Client: Which surface does this 73-residue minibinder cover? The target is an ATP-binding region ATPase domain protein from Natranaerobiales.

Target: MTARWKRIKGLMDELITNSFKAGATVLESKIMDEDDKHIVYVKDNGKGMSEEKLEQAKKLLDQPRRDELEEYYGELAGRTAKNSGLSIVGMMVDEFEIKSEKGQGTEIKLIIYKED

Starting binder: NNDDDEVVRPVVLETVNGELRVYVLTIQSLRDEDGVPYVFLKLAGGGHVLRFYVPPDLAEDVIELMKEQMRKQ

The predicted pose of the binder on its target:
Amino acid sequence: MTARWKRIKGLMDELITNSFKAGATVLESKIMDEDDKHIVYVKDNGKGMSEEKLEQAKKLLDQPRRDELEEYYGELAGRTAKNSGLSIVGMMVDEFEIKSEKGQGTEIKLIIYKED
Amino acid sequence: NNDDDEVVRPVVLETVNGELRVYVLTIQSLRDEDGVPYVFLKLAGGGHVLRFYVPPDLAEDVIELMKEQMRKQ
């Protein structure tokens, strides 16, 4: 499995785990391979986030991309500080979009630009 | 035909909330609005529905990994 697919697997593992922790019973996930980017998408019907929790999640996701961590992603994502899974996700992607509302679930889109 | 009486075994998923028993209801090759191909997978059971949209090359990699694991037995 290439390093790119290892990264996407780690992202999916983290996002899907969060959906189940949020009590989701319906989950939709897409992996898209476009000309200049990969997109990882998850939408769930879990409990969602308050505005405060959503702001905290965005701060964790808002990280500079660190390609040097790609080889070690699976080990780091599971073993860092509390709520740190999203910060590891943030370091693996170029852009993120997240929508969440308490009682409505969560939708997250991660964008990874291809190197060329 | 509605007279298919084969026993379908569930797939057991380990989730953070424990084991979840689901059936693979759908596997389809599809194209999006722009004509881009993908494989669609629907799992359902235990009050859950999981839908996955996967690029064909990733689906091929997963199939190859499964074959490699089966050969080790």

Consultant: It covers an exposed strand and the helical surface beside it. The binder's fourth strand pairs backbone to backbone with target T25, L27, S29 and I31. At one end, binder T15, V16 and L20 gather around target F20; at the other, L58 in the binder's helix rests on target W5 and I31. All structures and binding effects here are computed estimates, which only experiments could confirm. Each step changes the best binder so far, called the template, and is compared with it.

Client: Briefly, what does D5S/D61R do to predicted binding?

Consultant: It impairs it severely. Neither aspartate, in an early loop and the helix respectively, holds a steady target contact, yet the variant has no reliable placement. Together the changes make the binder less negative, but the contacts don't explain the loss, and neither can be blamed alone.

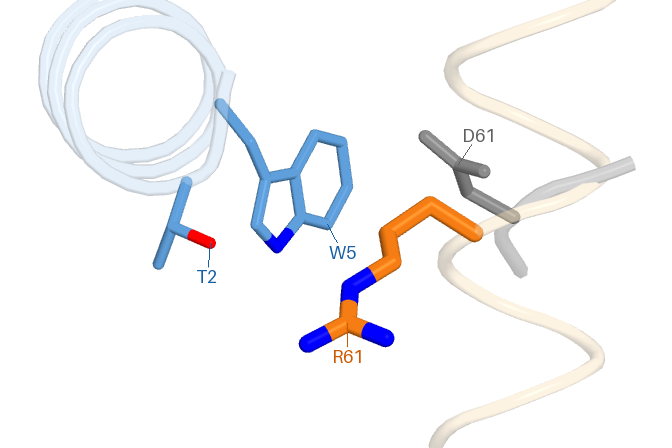
D61R near target T2 and W5, with the old side chain gray, the new one orange and target residues blue. Here and below, any dashes link polar atoms that lie close in one sampled model; a bond that most other predictions lack is treated as absent in the text.

Client: Would swapping the template for the L58V variant improve our hit?

Consultant: No, the prediction is a major setback. Leucine reaches from the helix to target W5 and I31, whereas the valine variant finds no convincing pose. Valine is shorter and less suited to helices, so it probably fits this hydrophobic patch poorly.

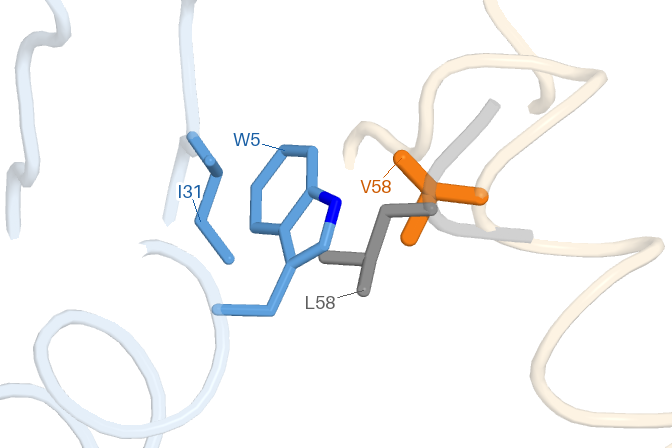
L58V with target W5 and I31, the two binders superimposed.

Client: With R51S, is the binder expected to become less sticky?

Consultant: No, it is predicted to be about equally sticky, so the template stays. Serine keeps this strand position's backbone hydrogen bonds to target L27 and S29 and still touches E28. Arginine's length and charge appear dispensable.

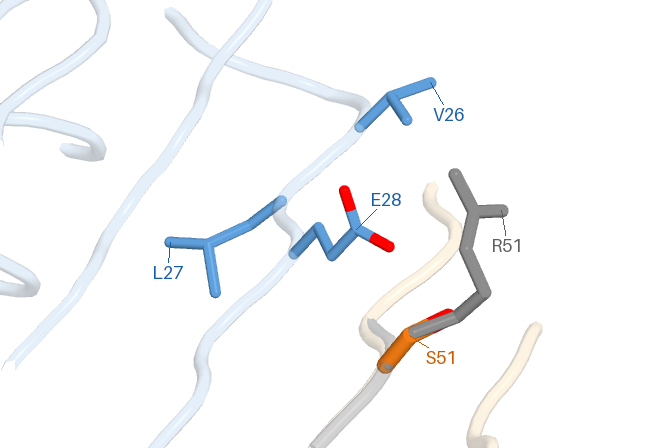
R51S beside target V26, L27 and E28.

Client: Should T15S go into affinity maturation?

Consultant: No, it seems to undermine predicted binding badly. T15, in the first strand, lies against target F20, and with serine the complex becomes uncertain. The missing methyl group may matter for covering that ring or for steadying the binder's strand.

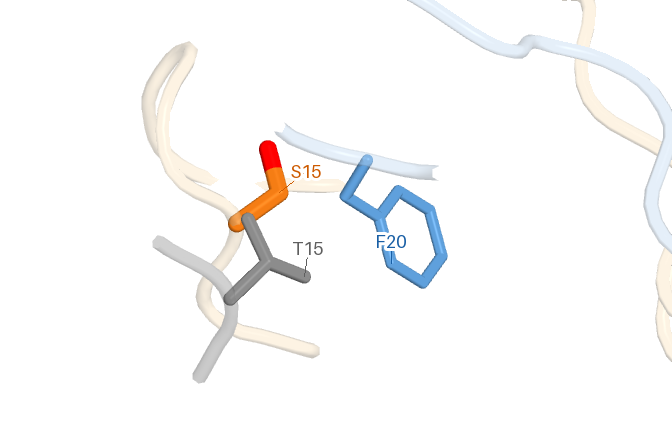
T15S next to target F20.

Client: If we make V49I/L50F, do we lose predicted affinity?

Consultant: Yes, computed affinity falls sharply. Both sit in the pairing strand. I49 keeps the backbone bonds to target T25 and L27, while F50 presses on F20 and L27, which leucine only grazes. Closer contact need not be better: the added bulk may strain the fit, though this step cannot separate the two changes.

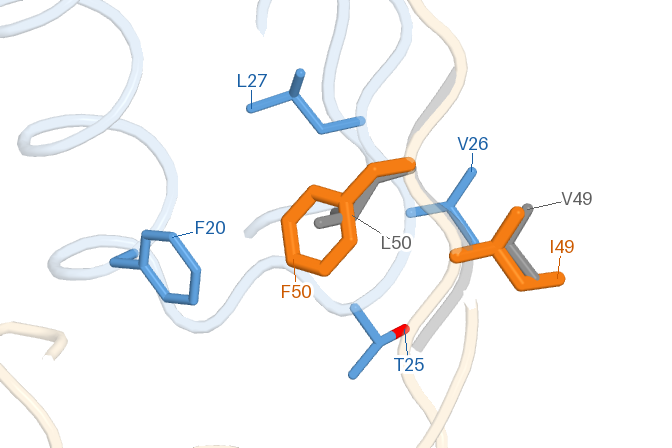
V49I/L50F with target F20, T25, V26 and L27.

Client: Is R51V/D57N a help, a hindrance, or neither?

Consultant: A hindrance in the predictions. V51 keeps the strand pairing, and N57, in the helix, removes a like-charge encounter with target D33. Binder F52 and D61 gain contacts with target I16 and M1, but binder Y53 loses its hydrogen bond to E28. These mixed effects leave the cause unclear.

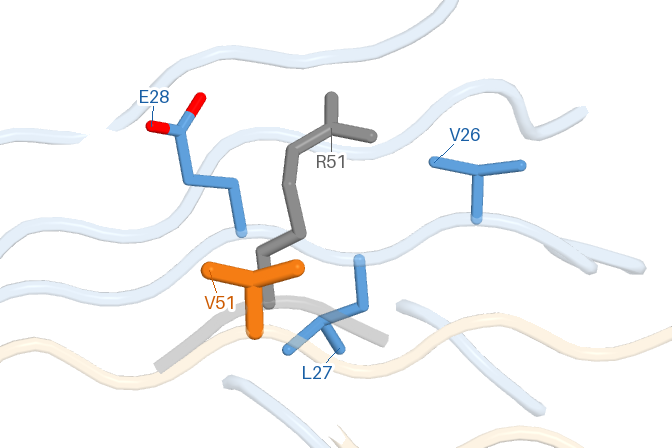
R51V beside target V26, L27 and E28.

Client: In brief, how does V62S affect modelled binding?

Consultant: It improves it, and this variant becomes the template. Neither residue at this helix position steadily touches the target. Elsewhere, binder F52 gains target I16, V54 gains I31, and P55 trades D33 for W5. A smaller, polar side chain may let the helix settle differently, an indirect effect.

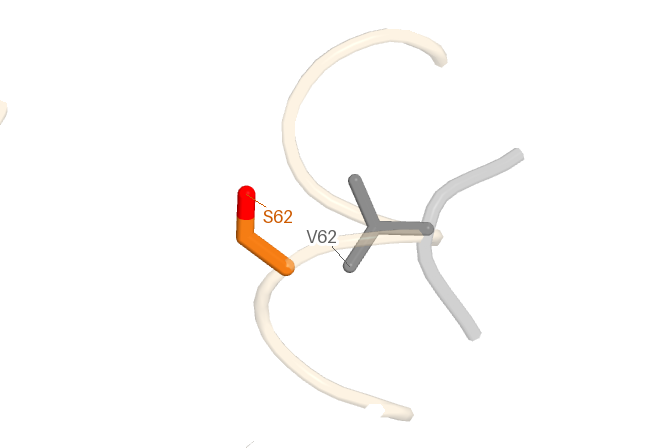
V62S with the two binders superimposed and no target residue near enough to draw.

Client: Would the Q69L variant be an improvement on the template?

Consultant: No, it is a large predicted setback, with no dependable binding arrangement. Q69, late in the helix, has no steady target contact in this template, so the contacts don't explain the cost of replacing its polar amide with a hydrocarbon.

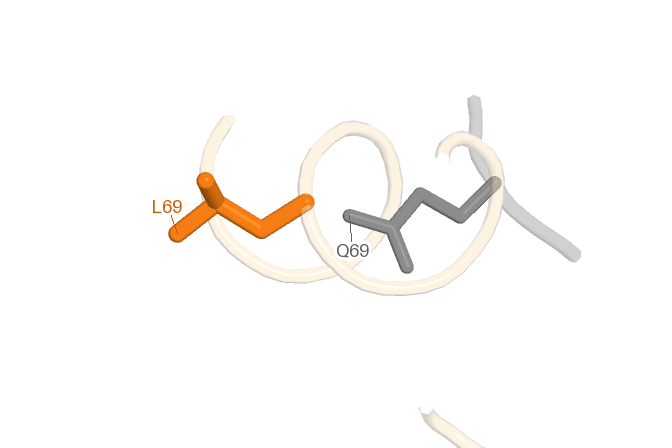
Q69L overlaid on the template, with no target residue near enough to draw.

Client: Does V16P make the modelled binder less sticky?

Consultant: No, predicted stickiness is much the same, and we keep valine. In this loop, V16 touches target F20 and K21. Proline keeps both and adds T17, while binder L50 gains F20. Its compact nonpolar ring seems an adequate substitute.

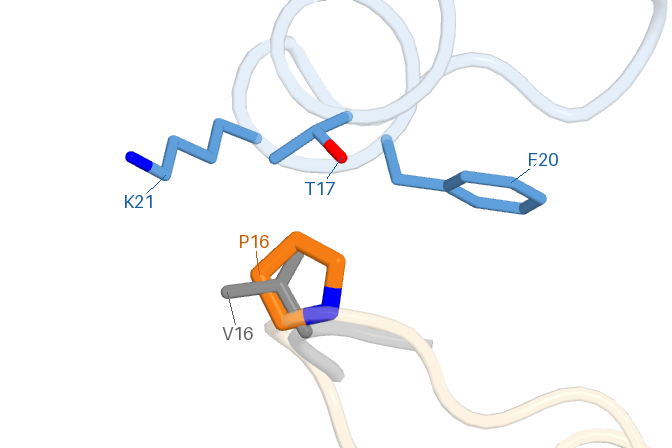
V16P against target T17, F20 and K21.

Client: Does L58V/D61Q belong in affinity maturation?

Consultant: No, it is expected to weaken binding greatly. L58 now touches target W5, K9 and I31, D61 has no steady partner, and the variant cannot be placed with confidence. L58V alone does similar damage on the earlier template, making it the likelier cause.

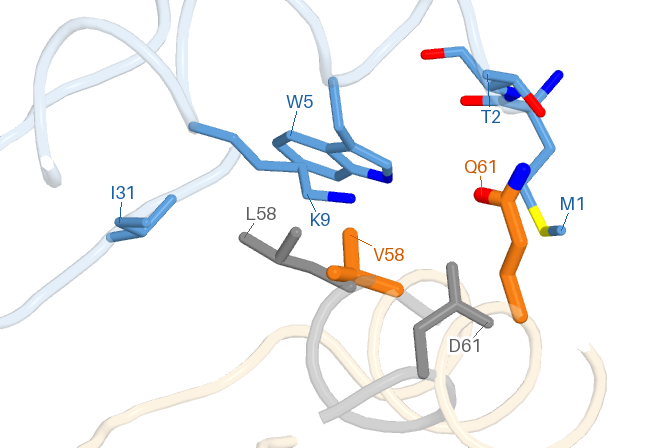
L58V/D61Q overlaid on the template near target M1, T2, W5, K9 and I31.

Client: Do we give up predicted affinity with K72R?

Consultant: No, computed affinity is kept, and so is the template. Both side chains are positive, and neither steadily reaches the target from the end of the helix.

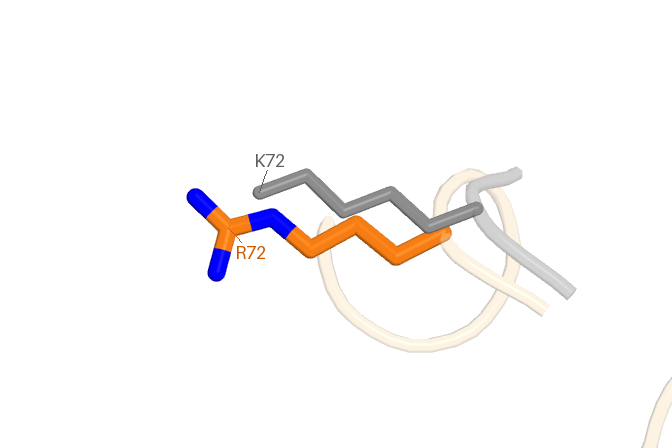
K72R, with no target residue near enough to draw.

Client: What is your verdict on L30R: help, hindrance, or neither?

Consultant: Neither, really, by prediction, so it is not carried forward. This second-strand position has no steady target contact with either residue. Binder P55 regains target D33, while F52 loses I16, V54 loses I31 and L58 loses K9. Those contacts can apparently shift at little net cost.

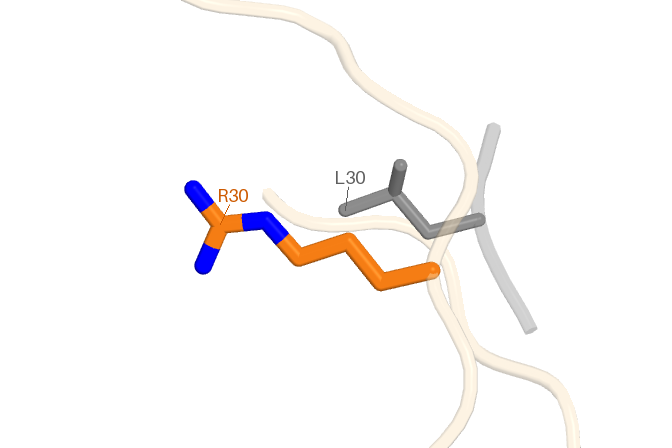
L30R, with no target residue close enough to show.

Client: Briefly, Y53F and predicted binding?

Consultant: No real effect, and tyrosine stays. Removing the hydroxyl costs the hydrogen bond to target E28, but the ring still lies on E28 and K30, and the backbone still pairs with S29 and I31. That hydrogen bond therefore looks optional.

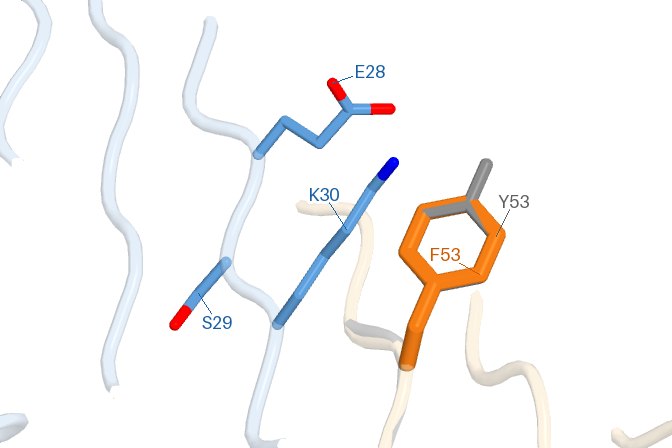
Y53F over target E28, S29 and K30.

Client: Would replacing the template with L20I/V49A improve our hit?

Consultant: No, it is a severe setback in the predictions. Binder L20, in the second strand, touches target F20, and V49 pairs with T25 and L27. The variant has no trustworthy pose. Isoleucine branches differently, and alanine favors strands less than valine, so either could be responsible.

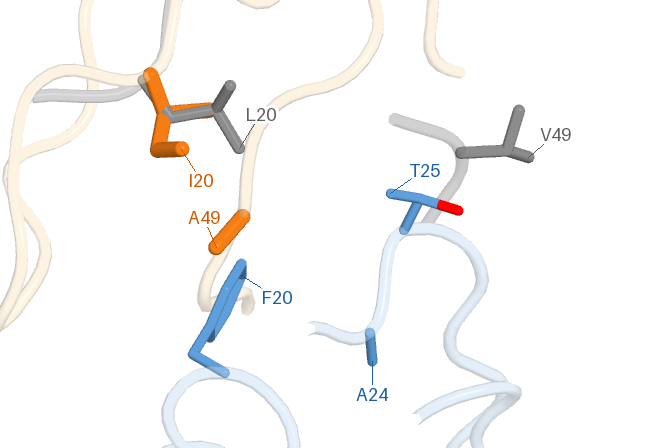
L20I/V49A overlaid on the template near target F20, A24 and T25.

Client: With V16A, is the binder predicted to be less sticky?

Consultant: Yes, far less sticky in the model. Alanine keeps target K21 but loses F20. Binder N17 also loses its hydrogen bond to the F20 backbone and D57 leaves W5, although L50 gains F20. Since proline is tolerated, this template's loop seems to need enough nonpolar bulk to reach the ring.

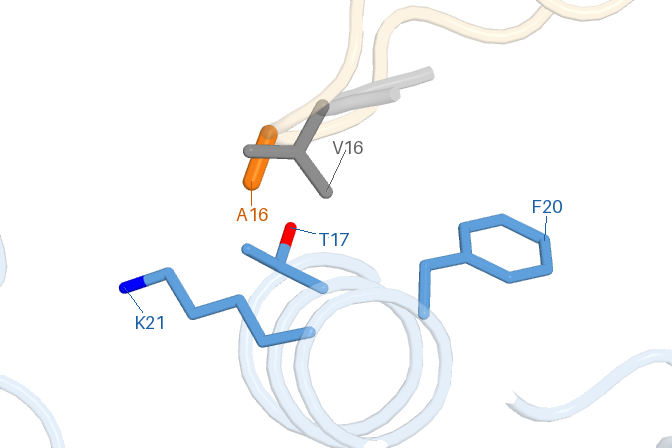
V16A near target T17, F20 and K21.

Client: Should we take Y53A/L58W into affinity maturation?

Consultant: No, it appears to damage predicted binding heavily, leaving the binder's position unresolved. Alanine removes the ring covering target E28 and K30, while tryptophan may overfill leucine's place against W5, K9 and I31. Their separate costs are unknown.

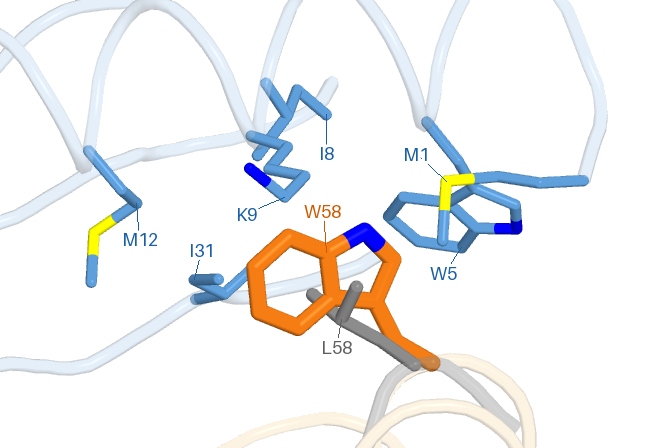
L58W among target M1, W5, I8, K9, M12 and I31.

Client: If we make F52H/L58A, is predicted affinity lost?

Consultant: Yes, expected affinity drops steeply, and no clear pose emerges. F52 reaches from the pairing strand to target I16, L27 and S29, a largely nonpolar site where histidine may be too polar. Alanine also removes most of the side chain meeting W5 and I31. Either or both could matter.

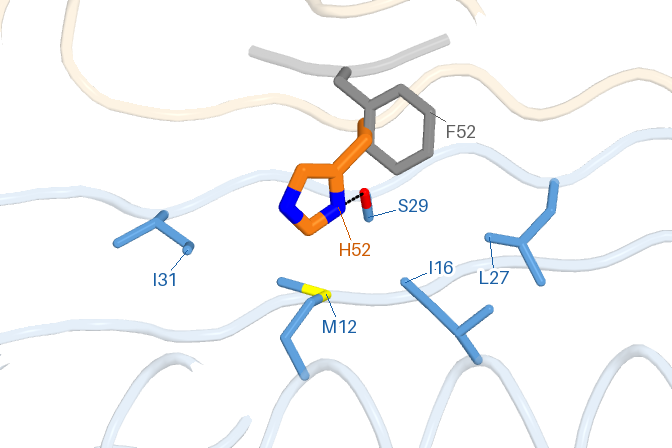
F52H among target M12, I16, L27, S29 and I31.

Client: Would you call D57F/L58F a help, a hindrance, or neither?

Consultant: A major hindrance, as computed, with no credible placement. In this template D57 forms a salt bridge with target R4 and a hydrogen bond to W5, and phenylalanine can make neither. A second ring at 58 may also crowd W5 and I31, but neither change is isolated.

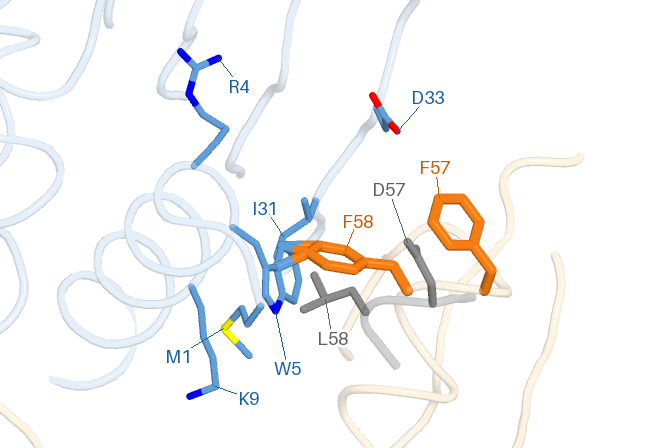
D57F/L58F near target M1, R4, W5, K9, I31 and D33.

Client: In short, what does V49I/L50Q do to predicted binding?

Consultant: It improves it greatly, giving a new template. I49 keeps the backbone bonds to target T25 and L27 and adds contact with V26. Q50 lies against F20, which leucine only brushes. In the helix, L58 gains target R4, and D61 and L65 gain W5, while binder T15 and V16 let go of F20 and V16 also leaves K21. The contrast with V49I/L50F suggests that flexible, polar glutamine suits position 50 better than a rigid ring, but the templates differ and neither change appears alone.

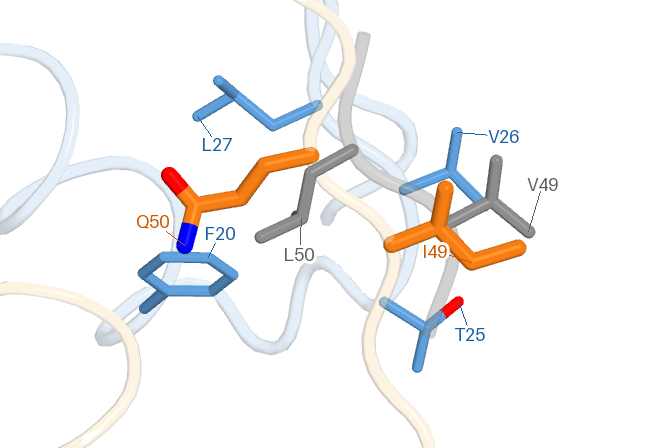
V49I/L50Q with target F20, T25, V26 and L27.

Client: Which design is best overall?

Consultant: The one carrying V49I/L50Q/V62S, predicted to bind far better than the start, with a confidently modelled interface.

Final binder: NNDDDEVVRPVVLETVNGELRVYVLTIQSLRDEDGVPYVFLKLAGGGHIQRFYVPPDLAEDSIELMKEQMRKQ

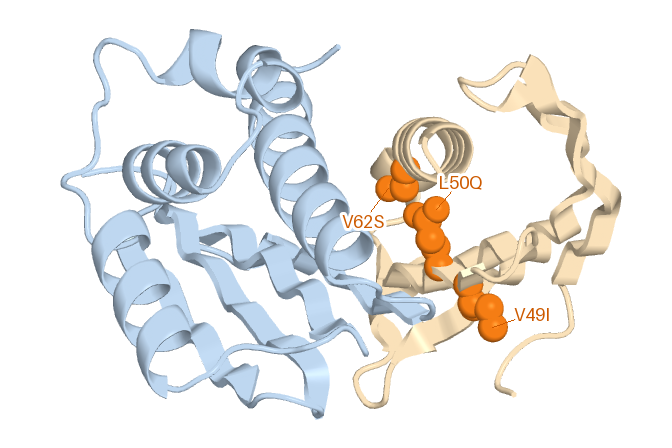
The whole final complex, with the target pale blue, the binder pale orange and side chains that differ from the start as orange spheres.

Client: What does this target want from a binder?

Consultant: The predictions favor a strand whose positions 49, 51 and 53 pair with the backbone of target T25, L27, S29 and I31. Position 51 tolerates serine, and 53 accepts either tyrosine or phenylalanine. The best design uses isoleucine at 49 against target V26, hydrophobic F52 against M12 and I16, and H48, Q50 and Q73 around F20.

Along the binder's helix, they favor leucine at 58 against target W5 and I31, and small, polar serine at 62. Binder L65 covers W5 and M12, acidic D57 and E68 meet target R4 and K9, and Q69 now hydrogen-bonds to D13 and T17. These are modelled contacts, mostly untested individually.

The predictions argue against replacing L58, since every variant doing so fares much worse, although only valine appears alone. They also disfavor leucine at 69 and the V49I/L50F pairing, as well as trimming binder T15 or V16 while those residues cover target F20.